# Substitutions in a minibinder against an SHSP domain-containing protein

The target is an SHSP domain-containing protein from Tenebrionidae.

Target sequence: MSVVKNHEGVVVPVTPINSSALQAHEFQRVKEKAHSWLVAGKPVLGKEMDSVFFNDDRFELMVDTRGFRPEDVKCTVSPNGVEIVASRQEVQAGTQRSMSTTRTYQLPQFIQPQQAICCLSREGILLVAVPWQR

Starting binder, the first baseline: MLKKSEAIIPLPGGKFLIVKSMLMAYEKDGIRKLEFRGKIELFKRKKDGTIKKLPFKIAIPIFIDNPDDELIKRYKEAFDELVEYLKKLQ

The two are predicted to dock like this:
């Protein structure tokens, strides 16, 4: 009898990042190169592009989630992908509004979900890093 | 209201991206809704002329319940800007 591990997603806790200024500075450089092309200052999708990095040792992802708190964001990592769900509700002039978005990344190479980190900077940049499976 | 866009963005090595975008305002179960769906998929044209889908995909759905008219207007404007941006990449 052999046991085959299922490639189920692992929910990664979204934590505040203690050194957000350093990571935010790095994200800012990538943001400046890409930001002007998509749509700025509008809906969440239109504020800036996601930044995707295929580094030698890991997959890295930066997503603009301004307007969402860490508890509004759920990050799920599977062996071949990353899913980020952000959802929040607000009341304006007596009307309840809800907003939700999902980011789904299917990757060309397996990753290690149990080694994934997911951090939210003070500037509202969600940083996801997960090592490649070697 | 329904807006749709498709862009084919060439890449080196016979590869290309297909970007599909949709913005829709509708009513379901008595609730006004605003929905955006974006999808990016990667393909390669092989030497024999066939097209192979590569294992890379980005999907970005956005769902908003009870949007007011100003929010719908903002999304319409952002969608039009996205379409114009994608035209520049083709």

Every structure and change in binding described here is computed rather than measured.

## Design 1

What does A59T/D65S do to the starting binder?

Result: Computed binding goes up, and this design becomes the baseline. Both positions lie in binder strand 5, which pairs backbone to backbone with a target strand. T59 adds a side-chain hydrogen bond to target T104, while S65 keeps the bonds to target S98 and adds another to its backbone. Elsewhere, binder F56 meets target W37, and binder Y75 bonds to the backbone of target V44. Either substitution could be responsible.

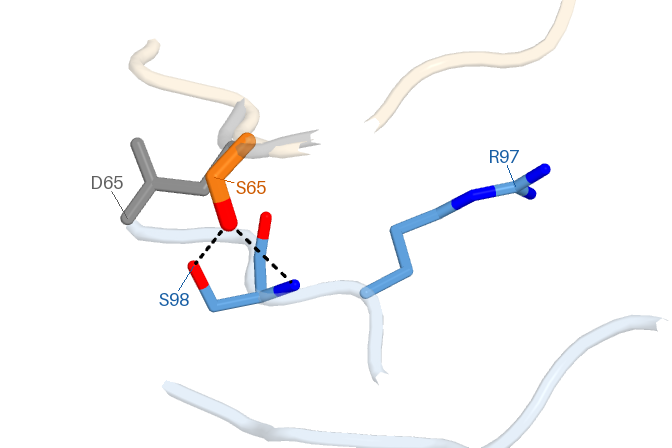
D65S beside target R97 and S98, with the old side chain gray, the new one orange and target residues blue. Each close-up shows one of several predicted models, with close polar atoms joined by dashes; the text follows the consensus of the predictions, so the two can differ.

## Design 2

How does F36I/R74M compare with the baseline?

Result: Predicted binding is about the same, so the baseline stays. Position 36, in strand 3, has no lasting target contact with either side chain. In helix 1, M74 rests against target V44 as arginine does, suggesting that this contact needs no charge.

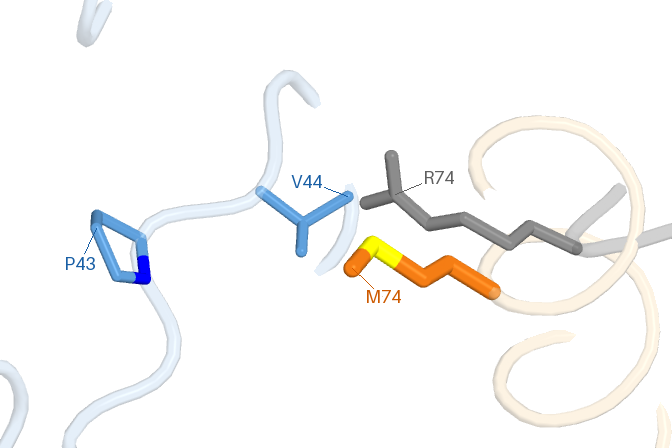
R74M with target P43 and V44.

## Design 3

What follows from I60V/F63Q, both in strand 5?

Result: This is a poorer predicted binder and is dropped. V60 still touches target R103, and Q63 keeps the backbone bond to target S100, but the binder shifts and loses its contacts with target W37 and the V44 backbone. Reduced hydrophobic bulk at either position may be the cause.

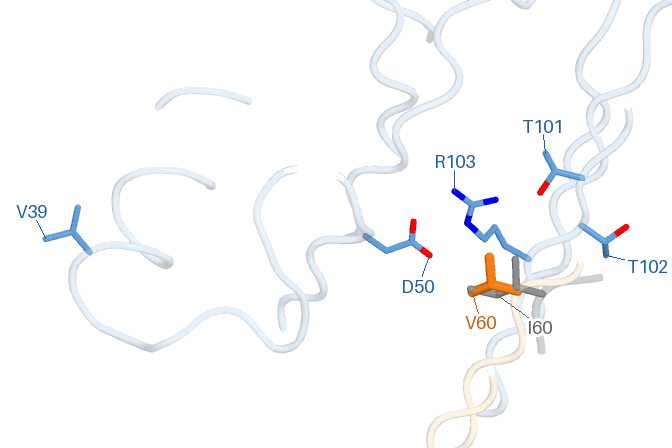
I60V among target V39, D50, T101, T102 and R103.

## Design 4

Does the loop substitution D68V matter?

Result: Computed binding goes down, and D68 stays. In the baseline, D68 forms a salt bridge with target R97. Valine cannot supply that charge, which may be why the variant has no reliable placement on the target.

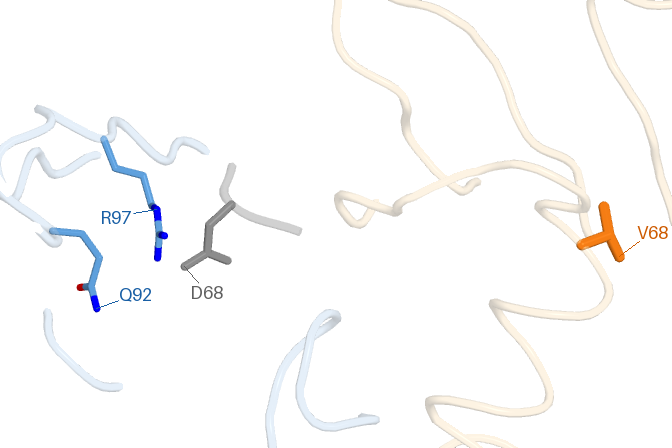
D68V laid onto the baseline pose, with target Q92 and R97.

## Design 5

What happens with L71Y in helix 1?

Result: Predicted binding holds level, and L71 stays. Leucine lies against target R97, and the larger tyrosine also reaches target M99. Binder A78 gains contact with target L45, but binder Y75 loses its hold on target V44, so the changes may cancel.

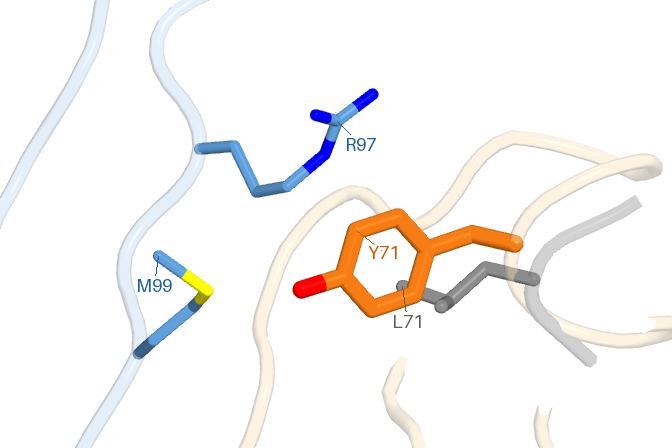
L71Y with target R97 and M99.

## Design 6

How does D68Y fare?

Result: It makes a poorer predicted binder and is set aside. The variant's position on the target is uncertain. An aromatic ring apparently cannot replace the aspartate's salt bridge to target R97.

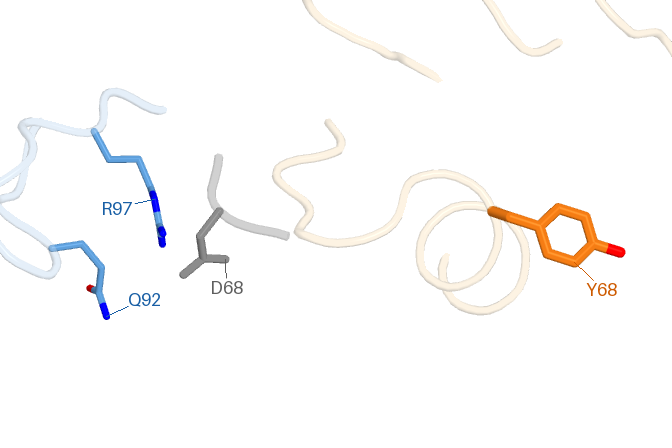
D68Y overlaid on the baseline pose, near target Q92 and R97.

## Design 7

What is the effect of F36Y/I60W?

Result: The design is a better predicted binder, and both substitutions enter the baseline. Y36 grazes target G46, where phenylalanine has no steady contact. W60 lies against target R103 as isoleucine does, and its broad ring may suit arginine's flat, charged end. Neither substitution is tested alone, so the credit cannot be assigned.

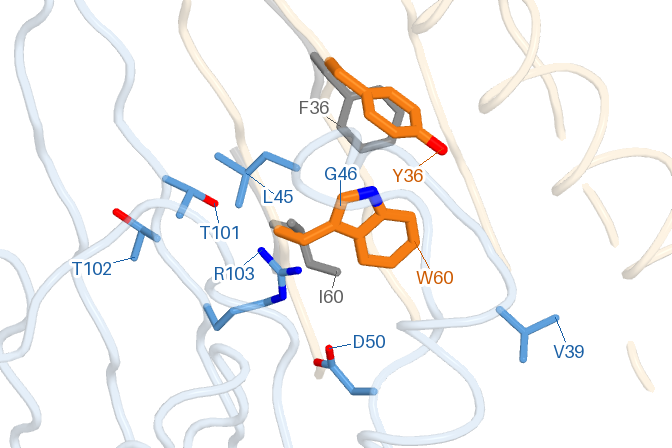
F36Y/I60W among target V39, L45, G46, D50, T101, T102 and R103.

## Design 8

Where does Y36M/K57L lead?

Result: Computed binding is essentially unchanged, and neither substitution is kept. M36 gives up the light touch on target G46. In strand 5, L57 retains the backbone bond to target Q106 and adds packing against it, with no evident net benefit.

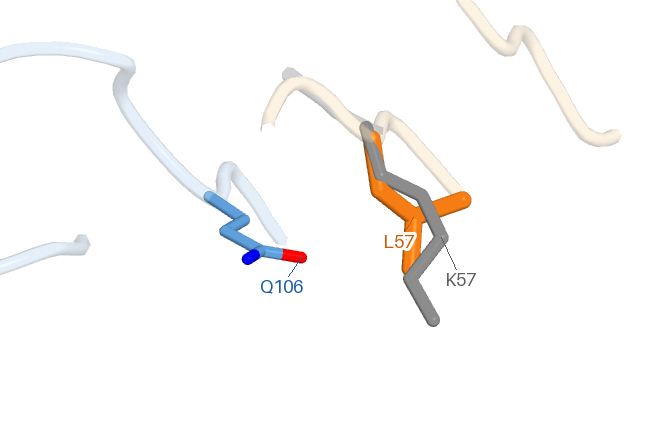
K57L beside target Q106.

## Design 9

What does D68K do?

Result: Computed binding falls sharply, so D68 remains. Lysine puts a positive charge where aspartate pairs with target R97, and no dependable bound arrangement emerges. Repulsion on top of the lost salt bridge would explain a larger drop than with valine or tyrosine.

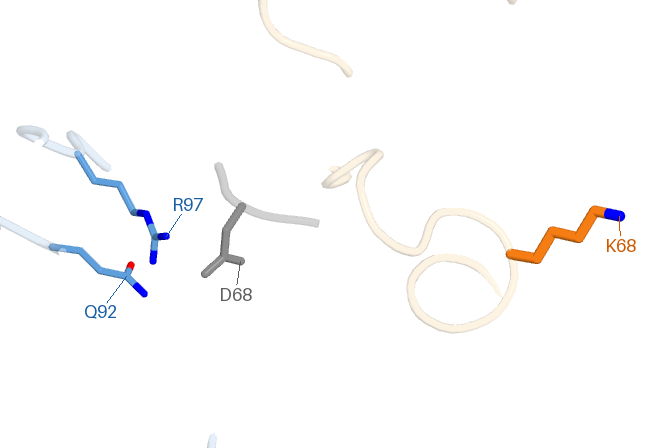
D68K placed on the baseline pose, with target Q92 and R97.

## Design 10

How does the binder respond to S65Y/L82V?

Result: It becomes a poorer predicted binder, and the baseline stands. Y65 keeps the backbone pairing with target S98 but loses serine's side-chain bonds to it. In helix 1, L82 sits against target M49, whereas the shorter valine only brushes target K47 and M49. Either loss could account for the decline.

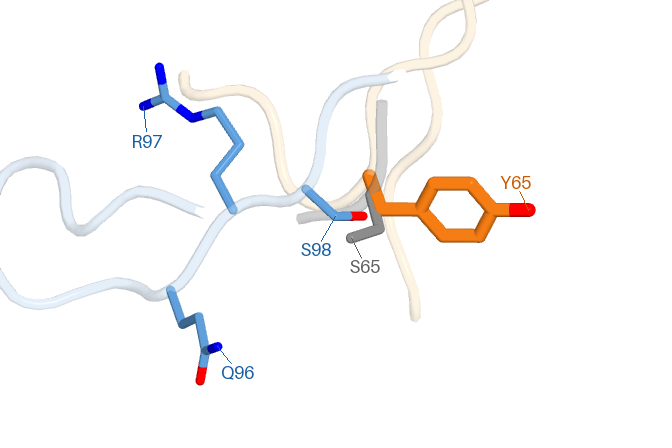
S65Y with target Q96, R97 and S98.

## Design 11

What comes of Y36Q/I64E?

Result: Predicted binding goes down, and the pair is discarded. Q36 loses the faint contact with target G46. In strand 5, I64 nestles against target R97 and M99, while E64 keeps M99 and forms a salt bridge to R97. Binder L71 moves from target R97 to V44. The new charge pair may not repay the lost hydrophobic packing, though Y36Q could also contribute.

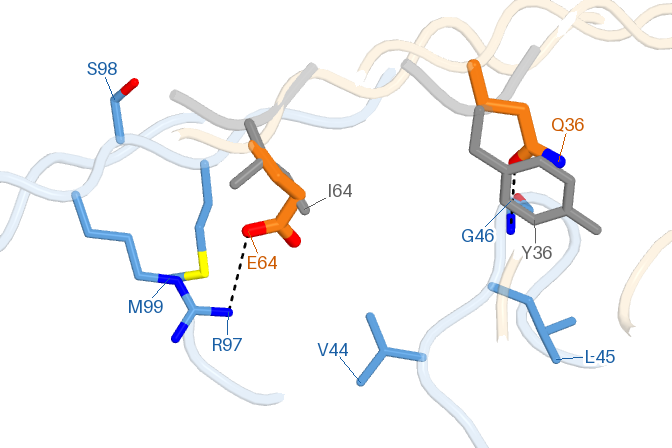
Y36Q/I64E among target V44, L45, G46, R97, S98 and M99.

## Design 12

What does P61Q change in strand 5?

Result: Computed binding rises, and Q61 joins the baseline. Its backbone keeps the hydrogen bonds to target T101 and T102, proline's packing on T102 disappears, and binder F56 gains contact with target F54. Proline generally fits strands poorly, so removing it may let this strand settle better.

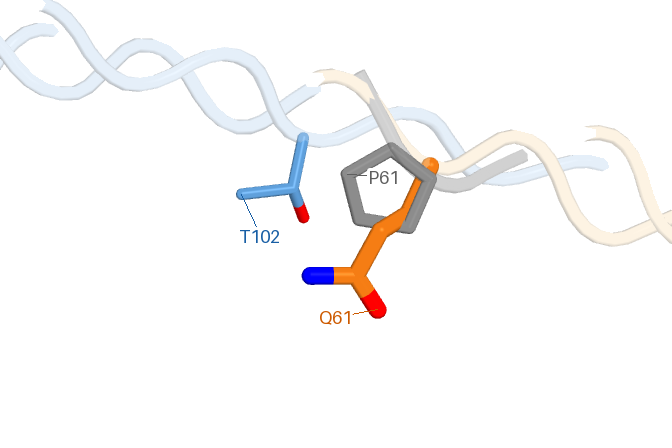
P61Q beside target T102.

## Design 13

How does Q61N/N66S compare?

Result: The design is a comparable predicted binder and is not adopted. N61 still pairs with target T102 but loses the bond to T101. In the loop, S66 keeps the bond to the target Q96 backbone but lacks asparagine's contacts with target T95 and R97. These contacts appear dispensable.

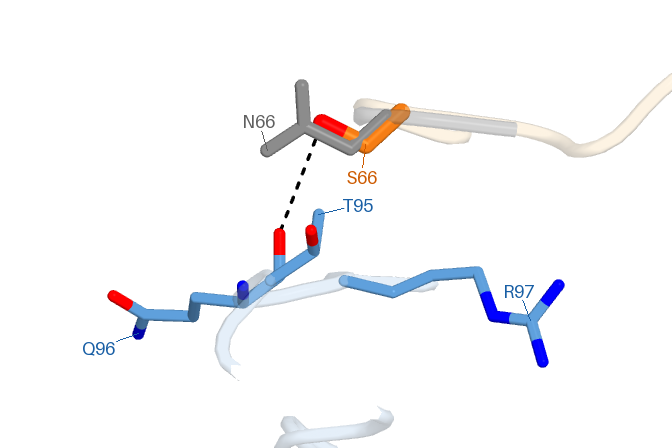
N66S with target T95, Q96 and R97.

## Design 14

What happens with E81Y/L82F in helix 1?

Result: Computed binding stays about level, and the baseline is retained. E81 only skims target K42, whereas Y81 leans on target K47. F82 meets target M49 more fully than leucine does, and binder Y85 joins it there. Binder Q61 loses its bond to target T101, possibly offsetting the added packing.

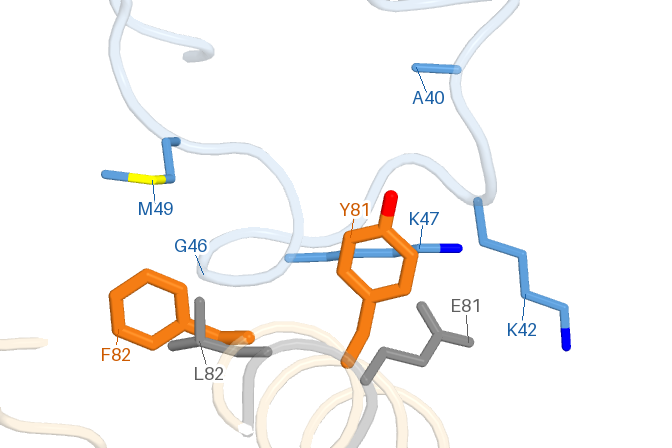
E81Y/L82F among target A40, K42, G46, K47 and M49.

## Design 15

What if S65D restores the starting residue?

Result: There is no clear change in predicted binding, and S65 stays. Aspartate still pairs with and bonds to target S98, lacking only serine's extra bond to its backbone. This suggests that A59T drives the gain in design 1, although the baseline now differs.

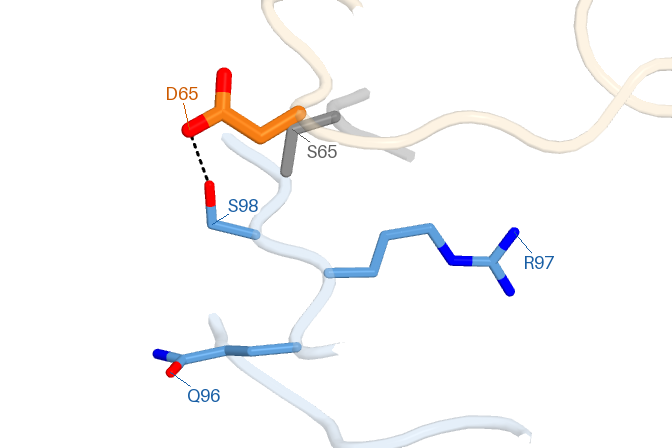
S65D with target Q96, R97 and S98.

## Design 16

What is the effect of W60E?

Result: A better predicted binder emerges, and E60 is kept. In this baseline, W60 makes only glancing contact with target T102 and R103. Glutamate lies along R103, forms a salt bridge with it and bonds to the target G46 backbone. Binder L17, Y36 and I58 also gain packing on target M49, L45 and E48, respectively. These gains seem to outweigh the like charge of target E48 close to E60.

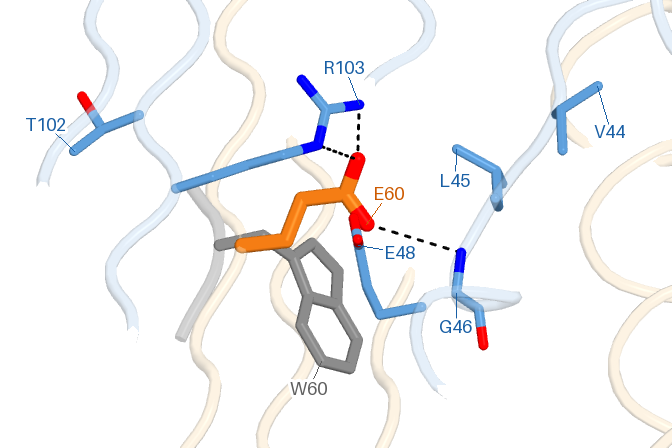
W60E among target V44, L45, G46, E48, T102 and R103.

## What this target wants from a binder

Design 16 is the best overall and a far better predicted binder than the start. It carries F36Y/A59T/I60E/P61Q/D65S.

Final sequence: MLKKSEAIIPLPGGKFLIVKSMLMAYEKDGIRKLEYRGKIELFKRKKDGTIKKLPFKITEQIFISNPDDELIKRYKEAFDELVEYLKKLQ

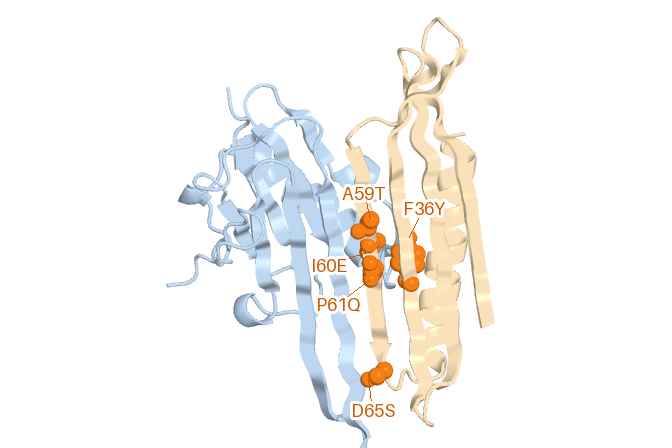
The whole final complex, with the target pale blue, the binder pale orange and side chains that differ from the start as orange spheres.

The predictions favor a binder strand, here positions 57 to 65, paired along target S98 to Q106. They favor glutamate at binder position 60, facing target R103, and glutamine over proline at 61. Threonine at 59 probably helps by bonding to target T104, and a small hydrogen-bonding residue, serine or aspartate, suits 65. The clearest preference is for aspartate at 68, opposite target R97: valine, tyrosine and especially lysine lower computed binding.

Binder Y36 and helix residues Y75, A78, L82, Y85 and L89 cover the target stretch from P43 to D50 with mostly hydrophobic or aromatic side chains, while binder E81 pairs with target K42 and K47. The extra aromatic rings tried in the helix bring no predicted gain.

The predictions also disfavor I60V/F63Q, S65Y/L82V and Y36Q/I64E, each judged only as a pair. A new salt bridge or added packing does not guarantee better computed binding, so weigh it against the contacts it displaces.